Editing a nanobody against a DUF4878 domain-containing protein

The target was a DUF4878 domain-containing protein from unclassified Deltaproteobacteria.

Target sequence: MLFVALSCTRPQPYELEDPTEAAKVFLTALDYQAGEMVWEFLLPEDREVLEARKAEFDALTDGKIERKAWEFLSPGHIISSPAEYKGVTVDEGRSDGDNVVVVVELQDESTFDLPMVHKGARWYVDLPLESLSEQDSAKQRGM

Starting nanobody, numbered sequentially along the chain: EVQLVESGGGVVQPGGSLRLSCVASRINIGFYIMAWYRQTPGNQRDWLATIFGDGSTYYADSVKGRFTVSRDNAKNTVYLQMNSLRPEDTALYYCRDIVFNYWGQGTLVTVSS

In silico complex, binder last:
Amino acid sequence: MLFVALSCTRPQPYELEDPTEAAKVFLTALDYQAGEMVWEFLLPEDREVLEARKAEFDALTDGKIERKAWEFLSPGHIISSPAEYKGVTVDEGRSDGDNVVVVVELQDESTFDLPMVHKGARWYVDLPLESLSEQDSAKQRGM
Amino acid sequence: EVQLVESGGGVVQPGGSLRLSCVASRINIGFYIMAWYRQTPGNQRDWLATIFGDGSTYYADSVKGRFTVSRDNAKNTVYLQMNSLRPEDTALYYCRDIVFNYWGQGTLVTVSS
């Protein structure tokens, strides 16, 4: 029963048990600009920052220009080479179960860290956007 | 830490042109959403132009047709080409990284009449 149920289900990429497999899907979605999939990997607080950037842009352009909130996330520093990444590994020294650092190796052998968080049976990418949101609130006039 | 440094400001006659530069450190600007703003004393910053990672550009009505935002990835630099300058374009000009909300310190443009 359980074996058959698992073989018949199609979990979402962010529901994958292995954080390295989830990371690979996220990186591929960034590379192909599959923004709806990228969005599914973002923490709620990071989504709020991008929605705020969209709202600001909509106000500046009188709503005449359609851009989705996820288009305000630039993918470039995560995938800098036209070639695919070489591999991903978990840095176990900086990981503690639900908080995982995935190290991404690029074709030029450089690396970058992709912090990930497991919450509510899914993986999220942990971007530092929430600290910038606090800075935005402090800077805005008429808050 | 990301740093944005504007340059290219100066004094120019009405009808003249200037090109402003915004040099970024520690990021590849080709993949970031960058914007130009300006500010006069006692006023909030006014949005002028935005360039997206895919190269799309957008402009405030007040500068559309006179100002052009562009980037040169080899130099890690975003530009604002300003043509047909008017005295009302006199301001402190800033570049901004939209997503992470970093601002430069600004470069002064004076259009003397």

Every structure and outcome below was a computed prediction, not a laboratory measurement.

Predicted engagement of the target by the I98T variant remained about the same. In the binder's CDR3, Ile98 had rested against target Arg53 and formed a backbone hydrogen bond with it. Threonine kept the bond but gave up the packing, which suggested that this packing mattered little. The starting design remained the parent.

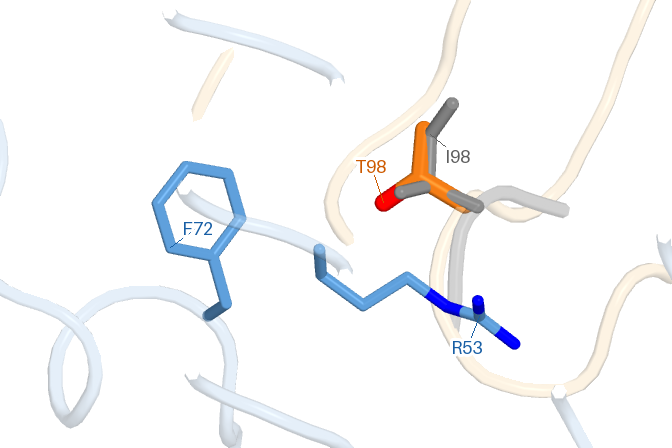
I98T beside target Arg53 and Phe72, with the old side chain in gray, the new one in orange and target residues in blue. Only one of the repeated predictions is pictured each time, with dashes for its possible hydrogen bonds; the text goes by what most predictions agree on, which may be fewer bonds.

Variant Y58W, in CDR2, was predicted to lower affinity sharply and was dropped. Tyr58 had lain against target Phe57, Ile65 and Arg67 and hydrogen-bonded to Arg67. The variant could not be placed reliably on the target, so poor accommodation of the larger indole ring was only a possible explanation.

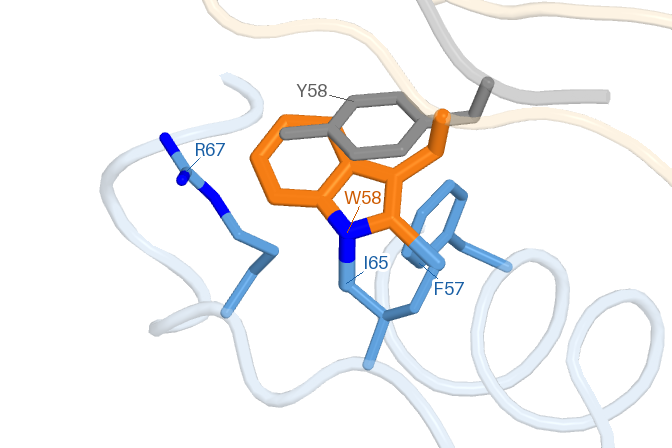
Y58W with target Phe57, Ile65 and Arg67.

The N101I variant looked like neither a better nor a worse binder than the parent in the prediction, and was not kept. Like asparagine, isoleucine at this CDR3 position touched target Asp136. Binder Phe31 and Trp103 gained contacts with target Ser81 and Gln140, respectively, while binder Ile98 and Phe100 lost their packing with target Arg53 and Leu129. These changes may have cancelled out.

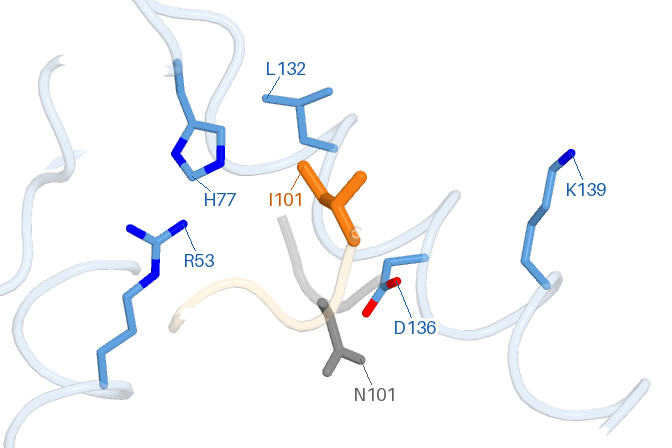
N101I with target Arg53, His77, Leu132, Asp136 and Lys139.

The effect of S56T on predicted binding was neutral, and the parent stayed. Ser56 in CDR2 had hydrogen-bonded to target Arg67, whereas threonine only grazed it. Binder Phe100 also lost contact with target Leu132. The serine's bond therefore seemed dispensable.

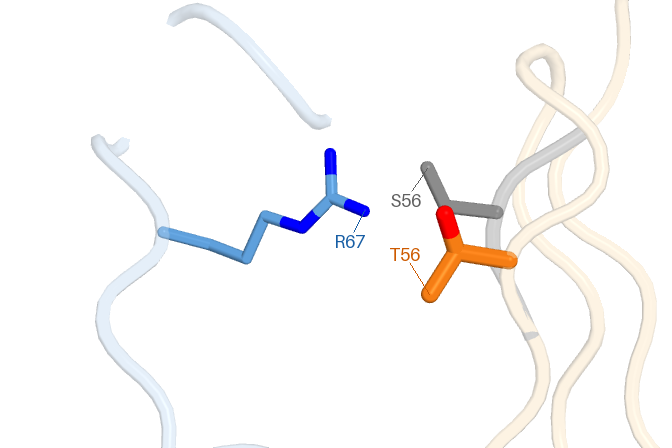
S56T with target Arg67.

As for V99L, the binder ended up with better predicted binding, and this variant became the parent. Val99 in CDR3 had touched target Phe72. Leucine instead reached target Leu73, His77 and Leu129 and added a backbone hydrogen bond to Arg53. Its longer side chain probably suited this largely hydrophobic patch by burying more nonpolar surface.

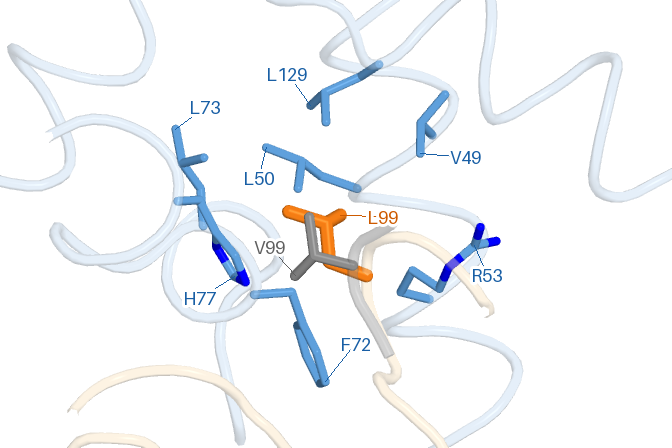
V99L with target Val49, Leu50, Arg53, Phe72, Leu73, His77 and Leu129.

Modelled engagement by the L99I variant waned sharply, so leucine stayed. Isoleucine kept the backbone bond but traded target Leu73, His77 and Leu129 for Arg53, Phe72 and Ser74. The binder shifted, and its Ile98 lost both its bond and its packing with target Arg53. Isoleucine, like valine, branches next to the backbone, a shape that apparently fitted this site less well.

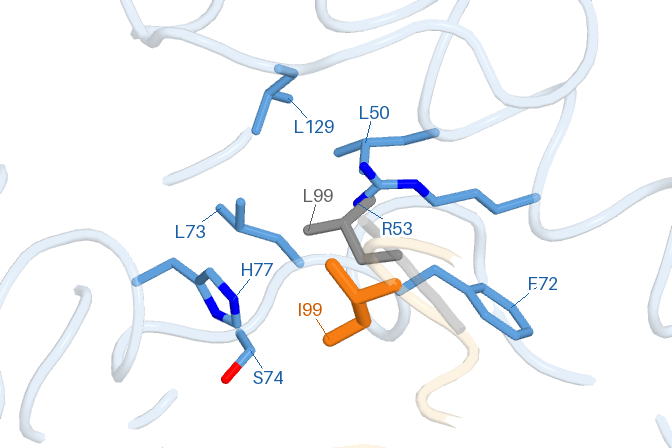
L99I with target Leu50, Arg53, Phe72, Leu73, Ser74, His77 and Leu129.

Variant Y58Q was computed to be affinity-lowering and was set aside. Glutamine still touched target Phe57 and Ile65 but lacked tyrosine's hydrogen bond to Arg67, and binder Asp54 lost its salt bridge to that same arginine. A flexible polar side chain seemed a poor substitute for a ring holding a hydroxyl in place.

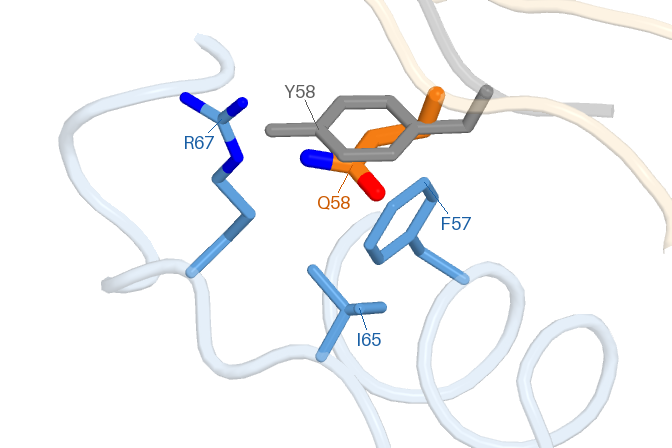
Y58Q with target Phe57, Ile65 and Arg67.

The Y58I variant looked like a worse binder than the parent in the model, so tyrosine was retained. Isoleucine also preserved the packing with target Phe57 and Ile65 without bonding to Arg67. Binder Phe31 gained contact with target Pro75, but binder Asp54 came near the similarly charged target Glu71. Hydrophobic contact alone appeared insufficient at position 58.

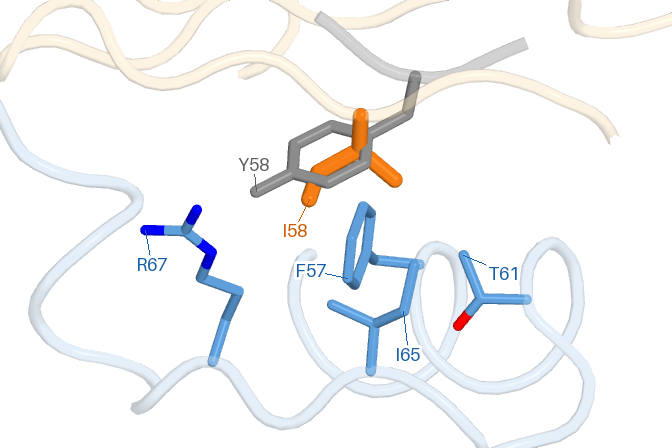
Y58I with target Phe57, Thr61, Ile65 and Arg67.

The effect of I33V, in CDR1, on predicted binding was favorable, and the edit joined V99L in the parent. Both isoleucine and valine touched target Phe72, so the differences lay elsewhere. Binder Ile98 gained contact with target Phe72 and binder Leu99 with target Leu50, while binder Phe100 left target Leu129. Trimming the side chain may have let CDR3 settle more snugly.

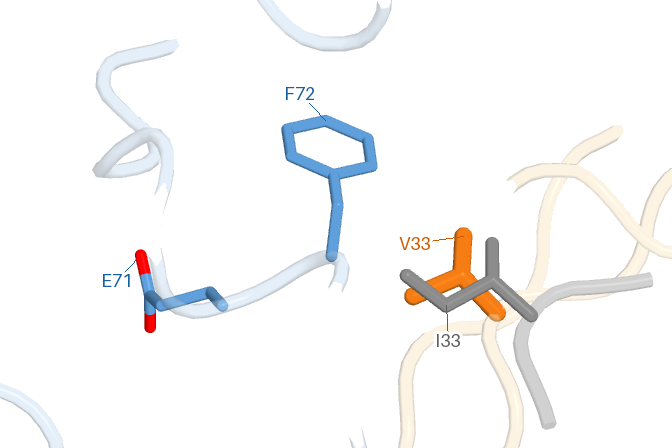
I33V with target Glu71 and Phe72.

As for L99F, the binder was predicted to bind far worse, and the edit was discarded. Phenylalanine kept the backbone bond and the contacts with target Leu50 and Leu73, adding Phe72 and Leu129 but losing His77. The binder moved, breaking hydrogen bonds from its Tyr32 to target Gly76 and from its Asn101 to target Asp136, although its Asp97 gained one to target His77. The ring was probably too bulky for the parent's arrangement.

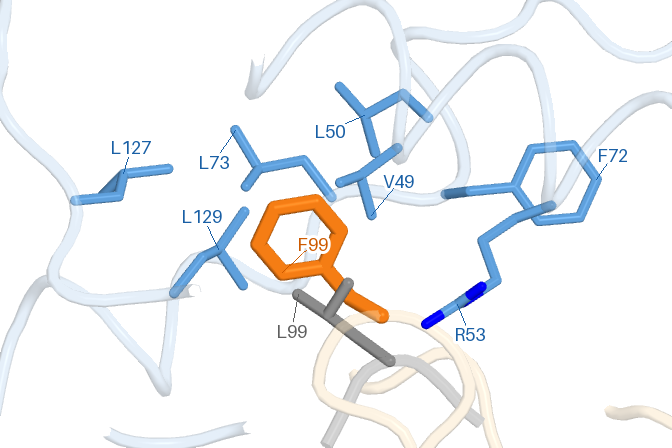
L99F with target Val49, Leu50, Arg53, Phe72, Leu73, Leu127 and Leu129.

Predicted engagement by the V33F variant fell steeply, and valine stayed. Where valine had touched only target Phe72, phenylalanine also met Glu71, Leu73, Ser74 and His77. However, the binder was displaced, with its Ile98 leaving target Phe72 and its Asn101 losing the bond to target Asp136. The broader contact likely reflected crowding.

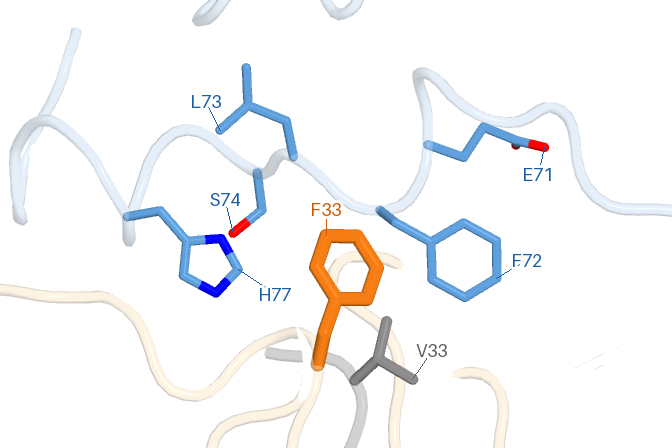
V33F with target Glu71, Phe72, Leu73, Ser74 and His77.

Variant R96D, in CDR3, was predicted to be strongly affinity-lowering and was not adopted. Arg96 had formed a salt bridge with target Glu56, despite lying near the positive target Arg53. Aspartate made no stable contact with either. The salt bridge apparently outweighed the nearby repulsion, and a short acidic side chain could not replace it.

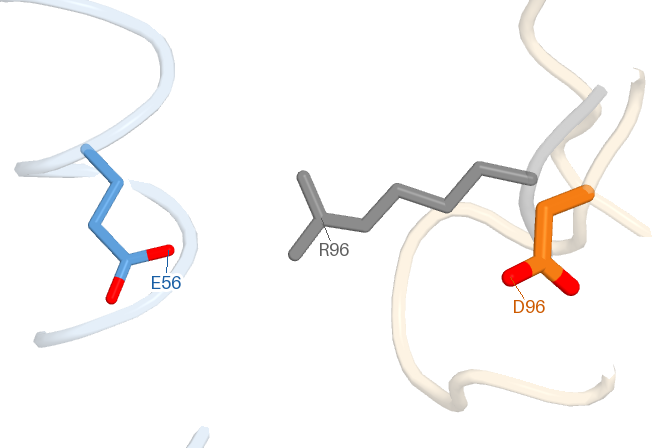
R96D with target Glu56.

The Y32A variant looked like a better binder than the parent in the prediction, and was carried forward. Tyr32 in CDR1 had lain against target Ser74, Gly76 and His77, hydrogen-bonding to the Gly76 backbone. Alanine merely brushed Ser74 and His77. Meanwhile binder Asp97 gained a hydrogen bond to target His77, and binder Phe52 and Leu99 reached target Glu71 and Phe72, respectively. Removing the ring may have made room for better contacts elsewhere.

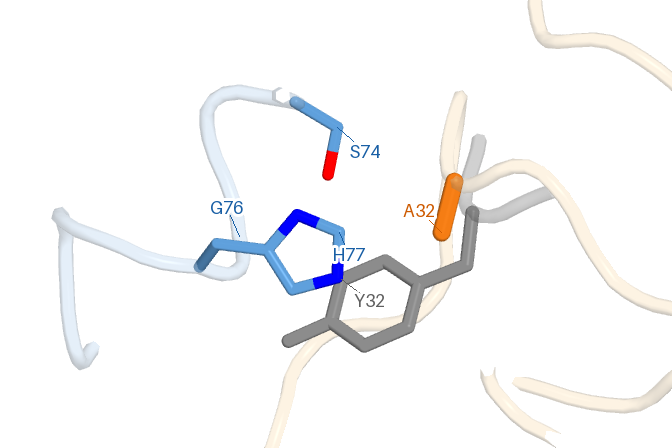
Y32A with target Ser74, Gly76 and His77.

The effect of D97T on computed binding was detrimental, so the parent stood. Threonine at this CDR3 position lost aspartate's bond to target His77 and found no lasting partner. The packing just gained by binder Phe52 and Leu99 vanished too, suggesting that the carboxylate helped hold that arrangement together.

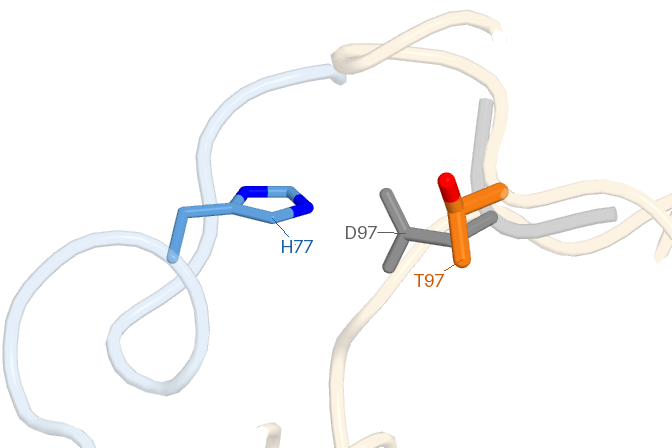
D97T with target His77.

As for F52I, the binder ended up with far worse predicted binding, and phenylalanine was kept. Phe52 in CDR2 had nestled among target Phe57, Arg67, Glu71 and Phe72. No dependable placement emerged for the variant, leaving its contacts unknown. A flat ring plausibly matched the neighboring aromatic and arginine side chains better than a branched aliphatic group could.

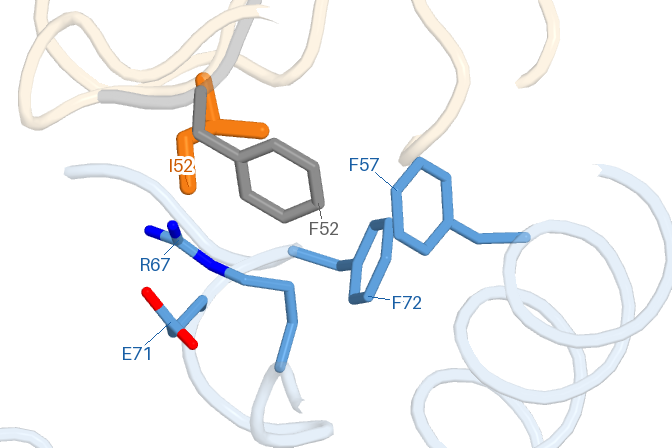
F52I laid onto the parent's pose, with target Phe57, Arg67, Glu71 and Phe72.

Modelled engagement by the I98E variant persisted essentially unchanged, and the parent was retained. Glutamate kept the backbone bond to target Arg53 and the contact with Phe72, but lost the packing against Arg53 and formed no salt bridge with it. Binder Trp47 gained contact with target Thr61, while binder Leu99 left target Leu50. As with threonine, the backbone seemed to matter more here than the side chain.

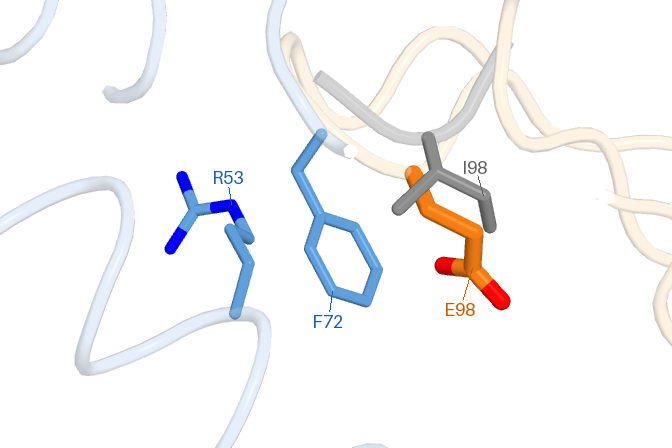
I98E with target Arg53 and Phe72.

The best design overall carried Y32A, I33V and V99L. It was predicted to bind far better than the starting nanobody, with a confidently modelled interface.

Final sequence: EVQLVESGGGVVQPGGSLRLSCVASRINIGFAVMAWYRQTPGNQRDWLATIFGDGSTYYADSVKGRFTVSRDNAKNTVYLQMNSLRPEDTALYYCRDILFNYWGQGTLVTVSS

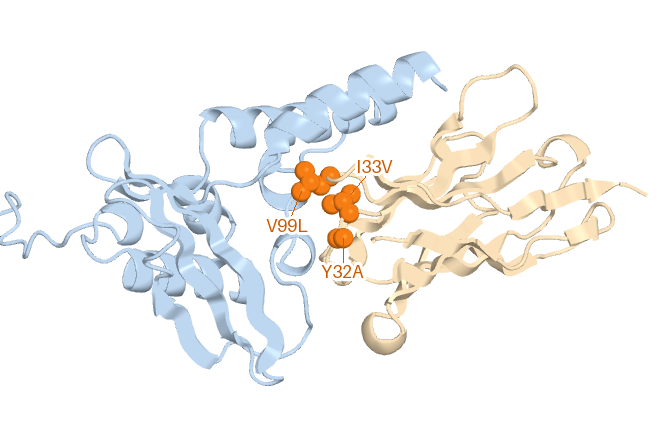
The whole final complex, with the target in pale blue, the binder in pale orange and side chains that differ from the start as orange spheres.

Against this target, the predictions favored a binder with Phe52 and Tyr58 in CDR2, both lying against target Phe57 and Arg67, with the tyrosine also hydrogen-bonding to Arg67. In CDR3 they favored Arg96 for its salt bridge to target Glu56, Asp97 for its bond to target His77, and leucine at position 99 for the patch formed by target Leu50, Phe72 and Leu73. In CDR1 they preferred small side chains, alanine at 32 and valine at 33, which may leave room for the other loops to settle. Binder positions 56, 98 and 101 tolerated the substitutions tried without benefiting from them.

The changes to avoid in the binder, according to the same predictions, were phenylalanine at 33 or 99, branching next to the backbone at 99, charge reversal at 96, threonine at 97, isoleucine at 52, and tryptophan, glutamine or isoleucine at 58. How a side chain let the rest of the interface fit appeared to matter more than how much of the target it touched.